The target is halocyanin from Halomarina oriensis.

Target sequence: MVGTVVVRGAEGNAPSAPTVVRPETDHVVQMTPDSFVPETLTVEVGASVGWVNGTGIAHSVTASEGRIPDEAAYFASGGFENEDAARADWEGPREGDVTHDQPYTHTFETPGEYDYFCILHEESMRGTVRVTD

Starting antibody Fv, with its heavy (HC) and light (LC) chains each numbered sequentially: VH: EVQLVQSGAELKKPGESLKISCKASGYIFEFTIIVWVRQMPGEGLEWMGSIFFHYEETRYSLSFEGRVTFSVDKSTTTAYLQWSSLKVSDSAIYYCARLDLLYEDDESLYPWGQGTLVTVSS VL: DIVMTQSPSSLSASVGDRVTITCRASQSIYNMLNWYQQKPGKAPKVLIYAASNLQSGIPSRFSGSGSGSHFTLTISSLQPEDFATYYCQESFRIFSSTFGQGTKVEIK

The two are predicted to dock like this:
């Protein structure tokens, strides 16, 4: 179970519904309507990273197969084993959606560079995790 | 009670540098984005760009890229907008505003600073 | 960039009138549109977010509607304090967002 920090504006100007679930990971990447922030994140081997989405647009976190270290486990929101499976999910049940109450987390065990993207915004919404030893 | 307090009005000459400030009071800024907005005399609002406070990541609109610099000082919770060489056409009111993506579907700018009037004249 | 077009650019109205302001985006922005009010000499303030959600503390005479590329702001019964300039803003491209050119509401 991860905790959530919800910051309300003065005089309760936010809706009463849950807005963001913040994972208890070593690092956090914030999703905006069209980007990952930071676009490039550098972490140490064994670090955990959480992706949070406070927007009204569901996104995916999808590793670009072939652009991650050869020894690394594939990663995608929804827990898919390869890019084709993650893309098929997007056209079907959408179990890989990252939403305000369902962040995605991954722990990086292998040094190297990991490119990833949002399937919906594939041309413009891309990110990189650099894992150093 | 969240506030953004901007530095005072500036009277400058063309070619001078300037750095104006936007101090945030009282809150955690892990997810906070500071947006800069220009309003030229008698005109509408123009999005200049933004800076992600925690990671110091910047995005400039095409009209402003290379013409201004955003920065932050996390120890004082202050964002800065600066010019290396002012032009008369930079005369405007400059607002900072907070963009906070912690609320579902709320990507609005709240609160706004009070604005900083910059006047550039020979 | 997304082009945001407001209409009308200005209007004159009397206290008690129903006022409607429209905003058109050059592409679909889903419901990612905000409305702001600005009075002379003051910073803008948000009225409506996500097309139709009323910001806390804003009177219920303000309402927003629309999705996709066409949006409206309605003031059901104009009050003296509502004479101001109104801006729409798309939040679809969060780091390269665009405001409409504004609609000035003046007393008749």
């Amino acid at each position: 179970m991860v905790g959530t920090v919800v910051v309300r504006g003065a005089e309760g100007n936010a809706p009463s519904a849950p807005t963001v679930v913040r994972p208890e990971t070593d690092h956090v990447v914030q999703m905006t309507p069209d980007s990952f922030v930071p676009e490039t994140l550098t972490v140490e081997v064994g670090a955990s990273v959480g992706w949070v989405n406070g927007t009204g647009i569901a996104h995916s976190v999808t590793a670009s197969e072939g652009r991650i270290p050869d020894e690394a486990a594939y990663f995608a929101s929804g827990g898919f084993e390869n890019e084709d499976a993650a893309r098929a999910d997007w056209e079907g049940p959408r179990e890989g959606d990252v939403t305000h109450d369902q962040p995605y987390t991954h722990t990086f065990e292998t040094p190297g560079e990991y490119d990833y993207f949002c399937i919906l915004h594939e041309e413009s919404m891309r990110g990189t995790v650099r894992v150093t030893d | 009670e969240v506030q953004l307090v901007q530095s005072g009005a500036e009277l400058k000459k063309p070619g001078e540098s300037l750095k104006i400030s936007c101090k945030a009071s009282g809150y955690i800024f892990e997810f906070t984005i500071i947006v800069w907005v220009r309003q030229m005399p008698g005109e509408g609002l123009e999005w200049m760009g933004s800076i992600f406070f925690h990671y110091e990541e910047t995005r400039y609109s095409l009209s402003f890229e290379g013409r201004v610099t955003f920065s932050v000082d996390k120890s004082t919770t202050t964002a800065y907008l600066q010019w290396s060489s002012l032009k008369v056409s930079d005369s405007a009111i400059y607002y900072c505003a907070r963009l906070d993506l912690l609320y579902e579907d709320d990507e609005s700018l709240y609160p706004w600073g009070q604005g900083t009037l910059v006047t550039v004249s020979s | 960039d997304i082009v945001m077009t407001q209409s009308p650019s200005s209007l004159s109205a009397s206290v008690g009138d129903r006022v409607t302001i429209t905003c058109r985006a050059s592409q679909s922005i889903y419901n990612m549109l905000n409305w702001y009010q600005q009075k002379p000499g003051k910073a803008p303030k948000v009225l409506i977010y996500a097309a139709s959600n009323l910001q806390s503390g804003i009177p219920s005479r303000f309402s927003g509607s629309g999705s996709g590329s066409h949006f409206t702001l309605t003031i059901s019964s104009l009050q003296p304090e509502d004479f101001a300039t109104y801006y729409c803003q798309e939040s679809f491209r969060i780091f390269s967002s665009t405001f409409g050119q504004g609609t000035k509401v003046e007393i008749k």

All structures and binding effects described here come from computation, not measurement.

The first design carried HC Leu102Phe, in CDR-H3. The leucine had rested against the target's Val20, with its backbone hydrogen-bonded to target Thr19. The variant was predicted to associate less readily than the starting antibody. It could not be placed reliably on the target, so the cause was unclear, although a rigid ring may have fitted poorly where the leucine sat.

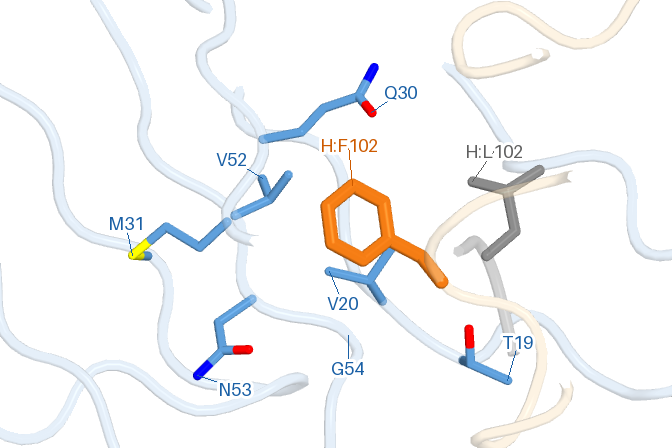
HC Leu102Phe near target Thr19 and Val20, with the old side chain in gray, the new one in orange and target residues in blue. Only one of the repeated predictions is pictured each time, with dashes for its possible hydrogen bonds; the text follows the consensus of the predictions, so the two can differ.

HC Asp106Glu/LC Met32Tyr was also made from the starting antibody. The CDR-H3 aspartate had no stable partner on the target, while the CDR-L1 methionine lay against target Pro33 and Ile57. Together the mutations greatly strengthened predicted binding, and this became the best design so far. HC Glu106 reached target Val7, and LC Tyr32 kept the methionine's partners. The antibody shifted, adding hydrogen bonds from HC Glu57 to the target's Thr40 backbone and from the HC Leu101 backbone to target Gln30, but losing the salt bridge between HC Glu30 and target Arg22. Aromatic rings pack well on proline, which may have helped, though neither mutation was tried alone.

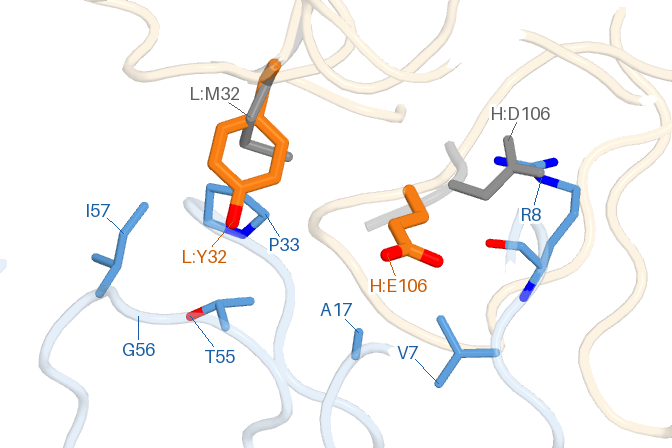
HC Asp106Glu/LC Met32Tyr near target Val7, Pro33 and Ile57, with the old binder laid onto the new pose.

HC Phe52Tyr/LC Tyr32Phe added a hydroxyl to the CDR-H2 ring touching target Val37 and removed one from the ring on target Pro33 and Ile57. Against the best design so far, the prediction was far worse. No dependable pose emerged. Burying a hydroxyl against valine could have been costly, but so could losing the one on the light chain.

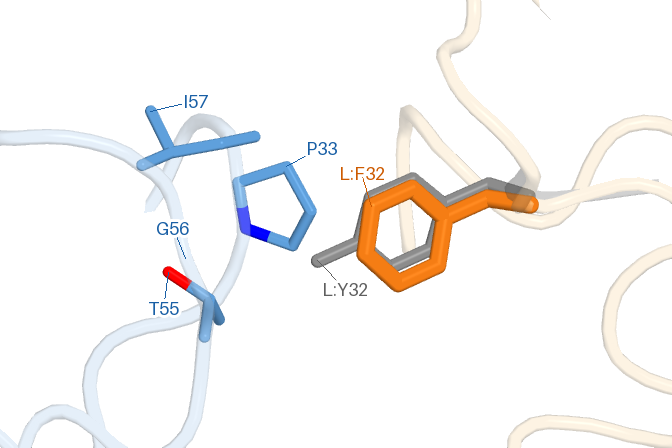
LC Tyr32Phe, laid onto the earlier design's pose, near target Pro33 and Ile57.

In HC Leu102Glu/LC Ile94His, the replaced leucine had by now only grazed target Val6 and Gln30, and the CDR-L3 isoleucine had packed against target Thr32. The pair was predicted to make a much looser binder than the best design so far. Its placement was uncertain. Both mutations put polar groups where hydrocarbon had been, and stripping water from them may have carried a penalty.

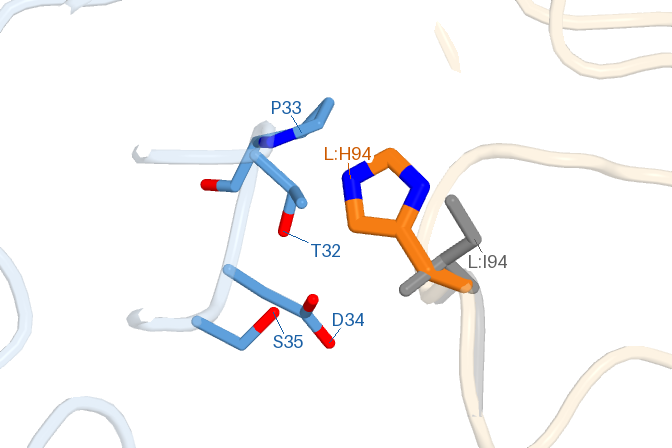
LC Ile94His, laid onto the earlier design's pose, near target Thr32 and Pro33.

LC Ile94Trp/LC Phe95Tyr changed neighbors in CDR-L3, the isoleucine on target Thr32 and the phenylalanine on target Ser35 and Val37. If tested, this design was expected to come out behind the best so far. In a shifted pose, LC Trp94 lay on target Val37, while LC Tyr95 hydrogen-bonded to target Asp34 and LC Arg93 formed a salt bridge with it. However, HC Glu57 lost its bond to the target's Thr40 backbone. The bulky tryptophan may have displaced its neighbor, creating local contacts at the expense of the overall fit.

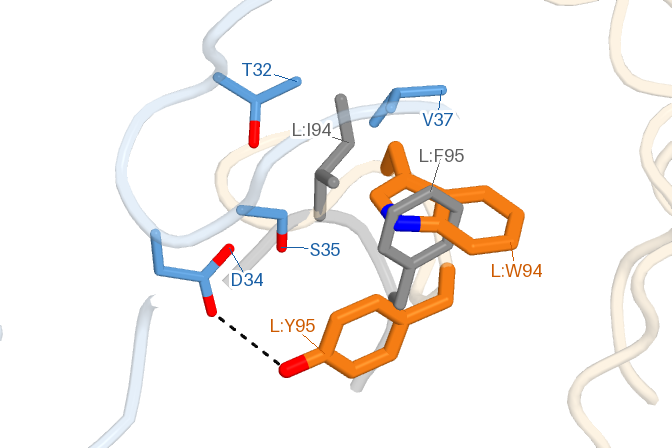
LC Ile94Trp/LC Phe95Tyr with target Thr32, Asp34, Ser35 and Val37.

HC Glu106Tyr/LC Phe95Tyr replaced the glutamate on target Val7 and, again, the phenylalanine on target Ser35 and Val37. The variant was predicted to associate more readily than the best design so far, and both mutations were carried forward. This time LC Tyr95 kept the phenylalanine's partners, while HC Tyr106 only brushed target Arg8. As the pose adjusted, HC Glu30 regained its salt bridge to target Arg22, and HC Tyr103 hydrogen-bonded to the same arginine. The gain plausibly came from this repositioning, which could not be assigned to either mutation.

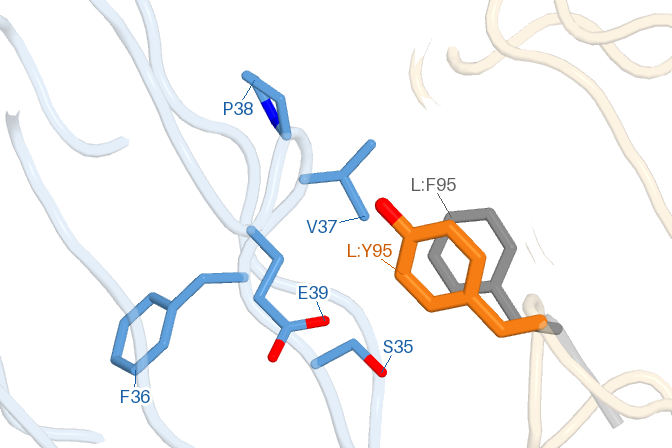
LC Phe95Tyr beside target Ser35 and Val37.

HC Phe31His/LC Tyr49Met altered a CDR-H1 ring that covered target Val28, Gln30 and Val37, and a framework tyrosine that skimmed target Asn13 and Ala14. The mutations sharply weakened modelled binding relative to the best design so far. Neither new side chain held a lasting contact, the antibody moved, and HC Tyr103 lost its hydrogen bonds to target Arg22 and Gln30. The smaller, more polar histidine was probably a poor cover for the valines, though the methionine may have contributed.

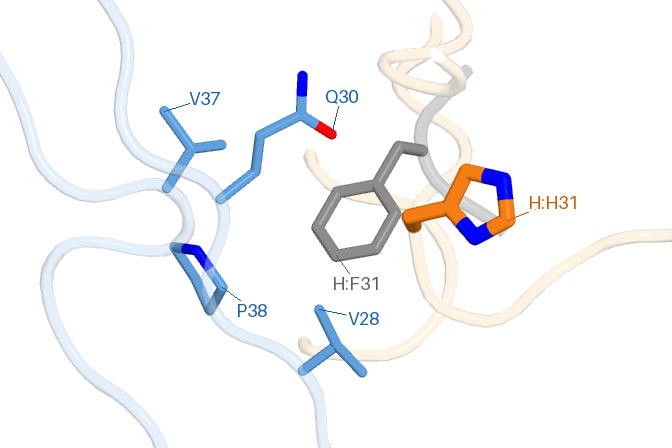
HC Phe31His with target Val28, Gln30 and Val37.

HC Glu57Tyr/HC Asp105Asn removed two negative charges. The CDR-H2 glutamate had lain along target Pro38 and Glu39, hydrogen-bonding to the backbone of target Glu39 and Thr40 despite the like charge nearby. The CDR-H3 aspartate had touched target Gly54 and Thr55, with a backbone hydrogen bond to the glycine. The computed result was worse than for the best design so far. HC Tyr57 kept the bond to target Thr40 but not to Glu39, and HC Asn105 bonded to the target's Met31 backbone. Nearby, HC Tyr55 came away from target Pro38 and Leu41. Relieving the repulsion apparently did not repay the lost contacts.

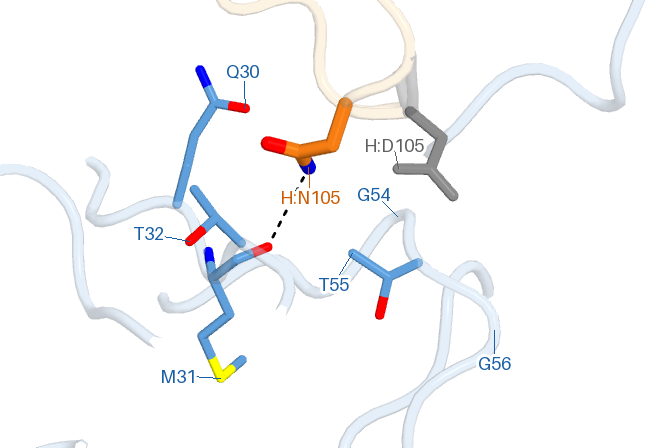
HC Asp105Asn among target Met31, Thr32, Gly54 and Thr55.

HC Glu57Tyr was then made alone, replacing the same glutamate along target Pro38 to Thr40. It was predicted to give a far looser binder than the best design so far, and no trustworthy pose was found. A carboxylate accepts hydrogen bonds well from backbone NH groups, a role that tyrosine probably could not fill as effectively. The milder loss in the preceding design suggested that HC Asn105 had partly compensated.

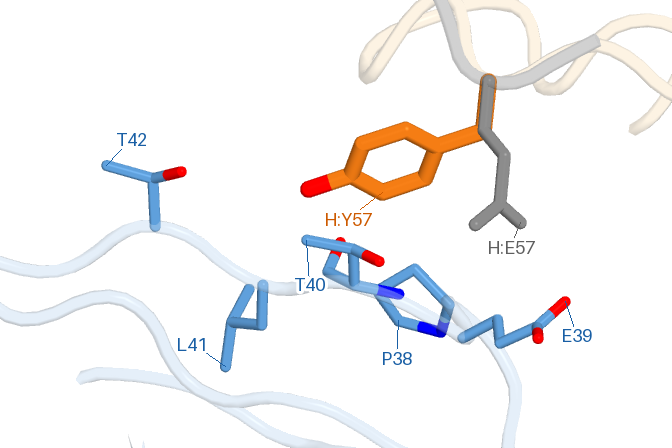
HC Glu57Tyr, laid onto the earlier design's pose, near target Pro38, Glu39 and Thr40.

HC Glu104Asn/LC Tyr49Phe changed a CDR-H3 glutamate in faint contact with target Thr19 and Gly54, and the tyrosine skimming target Asn13 and Ala14. In a test, it would be expected to finish about level with the best design so far, and it was not kept. HC Asn104 lightly touched target Arg8, Val20 and Gly54, while LC Phe49 settled closer to the tyrosine's partners. Both positions seemed peripheral enough to tolerate modest changes.

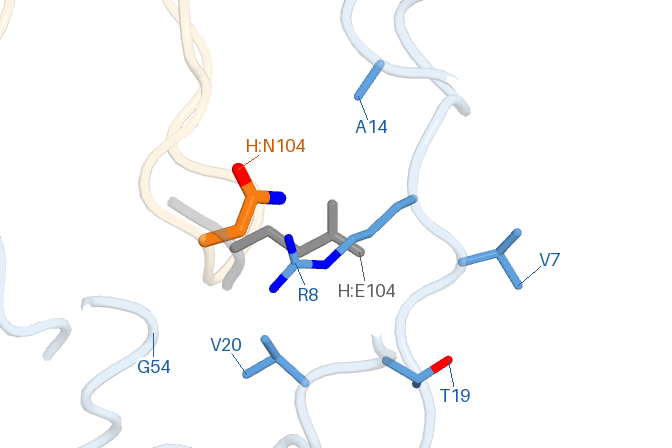
HC Glu104Asn near target Arg8, Thr19, Val20 and Gly54.

HC Arg59Ser/LC Ile94Trp replaced the CDR-H2 arginine that formed a salt bridge with target Glu39, along with the isoleucine on target Thr32. The variant was predicted to associate much less readily than the best design so far, and its position was unresolved. Serine could not make the salt bridge, which may also have offset the repulsion between target Glu39 and HC Glu57. The tryptophan, present in an earlier setback, could have shared the blame.

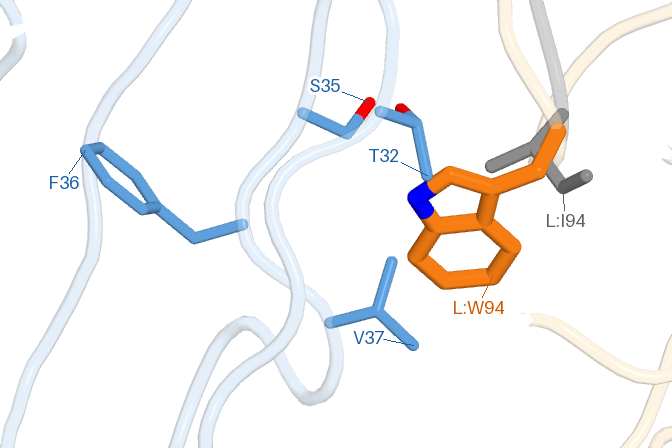
LC Ile94Trp, laid onto the earlier design's pose, near target Thr32, Ser35 and Val37.

HC Tyr27Met/HC Glu57Val exchanged a CDR-H1 tyrosine with no persistent target contact and the glutamate bonded to the target's Glu39 and Thr40 backbone. This greatly weakened predicted binding compared with the best design so far. There was no reliable structure to inspect, but valine's side chain cannot form hydrogen bonds. The result fitted a need for glutamate here, without excluding an effect of HC Met27 on loop shape.

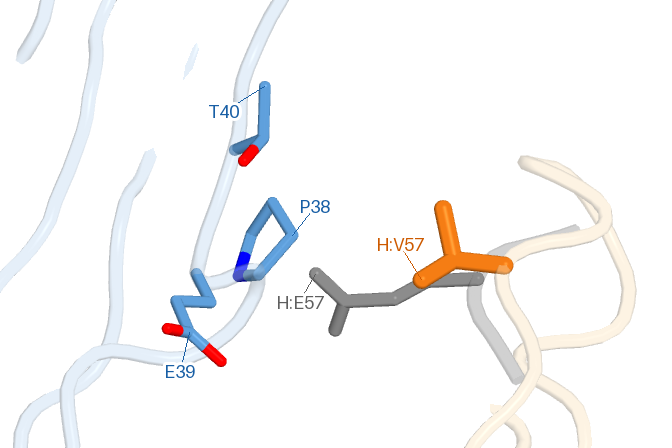
HC Glu57Val, laid onto the earlier design's pose, beside target Pro38, Glu39 and Thr40.

HC Phe52Leu changed only the CDR-H2 ring lying on target Val37 and Pro38. The prediction was better than for the best design so far, and the leucine was carried forward. It touched the same target residues, while HC Asp105 lost its packing against target Gly54. The contacts did not explain the gain, though a smaller nonpolar side chain may have fitted this spot more comfortably.

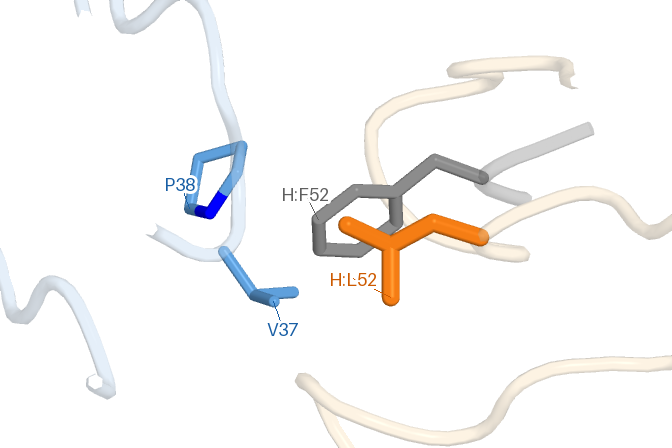
HC Phe52Leu against target Val37 and Pro38.

HC Tyr103Thr/LC Tyr32Leu removed two aromatic rings. The CDR-H3 tyrosine had spanned target Val20, Arg22, Gln30 and Val52, its backbone hydrogen-bonded to the glutamine, and the CDR-L1 tyrosine had covered target Pro33 and Ile57. The design was modelled as a looser binder than the best so far. HC Thr103 retained only target Val20, and LC Leu32 only target Pro33. The pose also shifted, breaking the bond from the HC Leu101 backbone to target Gln30. The shorter side chains probably could not bridge these broad surfaces.

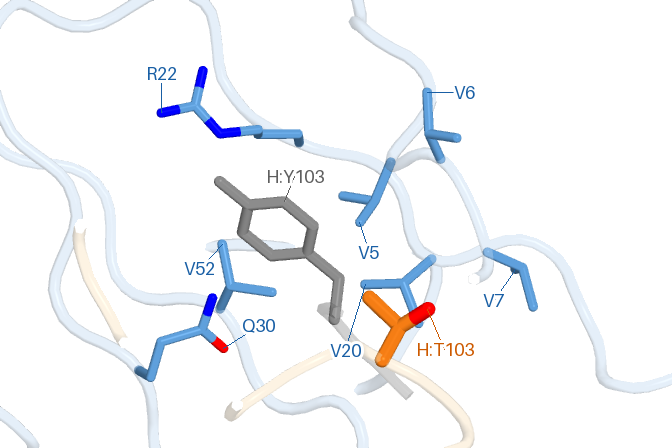
HC Tyr103Thr with target Val20, Arg22, Gln30 and Val52.

HC Phe29Gln/HC Leu52Phe replaced a CDR-H1 ring on target Val6 and the leucine on target Val37 and Pro38. If tested, it was expected to trail the best design so far. HC Gln29 found no regular partner, while HC Phe52 kept the leucine's contacts. Since leucine had already outperformed phenylalanine in isolation, the reversal likely explained at least part of the loss.

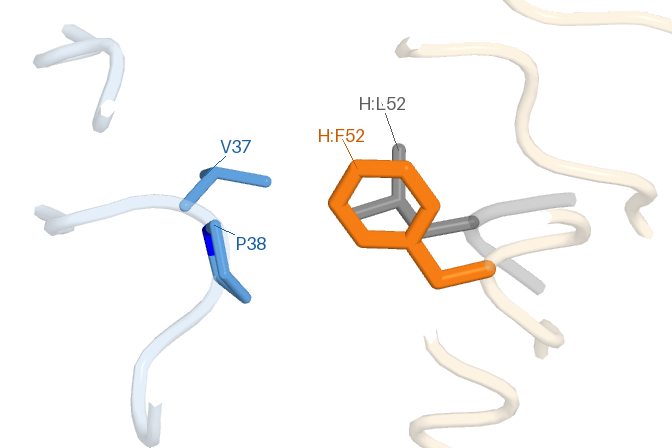
HC Leu52Phe against target Val37 and Pro38.

HC Phe29Ser/LC Ser91Tyr changed the same ring on target Val6 and a CDR-L3 serine without a stable target contact. The variant was predicted to associate about as readily as the best design so far, and was not adopted. The pose shifted, and neither new residue engaged the target consistently. The contact with target Val6 therefore seemed dispensable, unless the new tyrosine compensated indirectly.

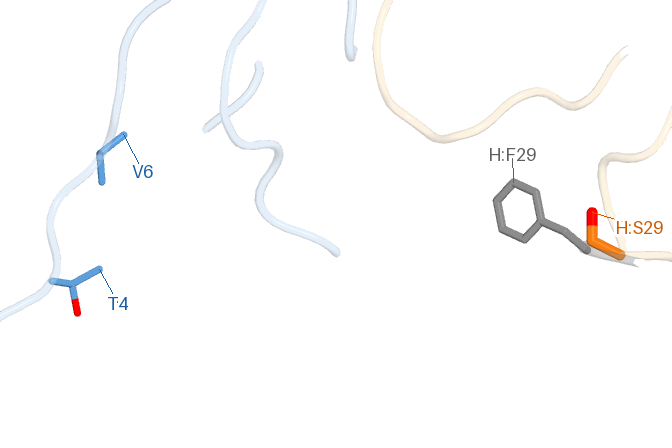
HC Phe29Ser near target Thr4 and Val6.

The best design overall carried HC Phe52Leu/HC Asp106Tyr/LC Met32Tyr/LC Phe95Tyr. It was predicted to bind far better than the starting antibody, with a confidently modelled interface.

Its sequence: VH: EVQLVQSGAELKKPGESLKISCKASGYIFEFTIIVWVRQMPGEGLEWMGSILFHYEETRYSLSFEGRVTFSVDKSTTTAYLQWSSLKVSDSAIYYCARLDLLYEDYESLYPWGQGTLVTVSS VL: DIVMTQSPSSLSASVGDRVTITCRASQSIYNYLNWYQQKPGKAPKVLIYAASNLQSGIPSRFSGSGSGSHFTLTISSLQPEDFATYYCQESFRIYSSTFGQGTKVEIK

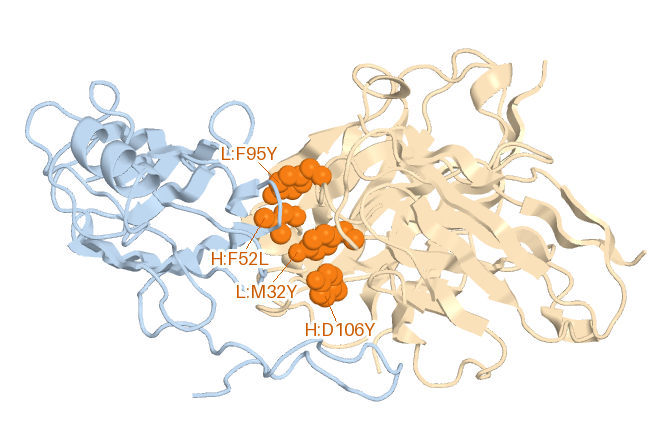
The whole final complex, with the target in pale blue, the binder in pale orange and side chains that differ from the start as orange spheres.

Taken together, the predictions favored nonpolar cover for the target's Val28, Val37 and Pro38, supplied by HC Phe31 and HC Leu52, with leucine preferred to phenylalanine at the latter position. Beside that patch, they favored HC Glu57 hydrogen-bonding to the target's Glu39 and Thr40 backbone, with HC Arg59 pairing with the target glutamate. Tyrosines suited the broader surfaces: HC Tyr103 across target Val20, Arg22, Gln30 and Val52, LC Tyr32 on target Pro33 and Ile57, and LC Tyr95 on target Ser35 and Val37.

The predictions disfavored replacing HC Glu57, despite its neighboring like charge. They also went against designs that put phenylalanine or glutamate at HC 102, put tryptophan or histidine in place of LC Ile94, or shrank the central aromatic side chains. HC 29, HC 104 and LC 49 appeared to tolerate some substitutions. Because most mutations came in pairs, the firmest of these preferences were those tried singly: leucine over phenylalanine at HC 52 and HC 102, and glutamate over tyrosine at HC 57.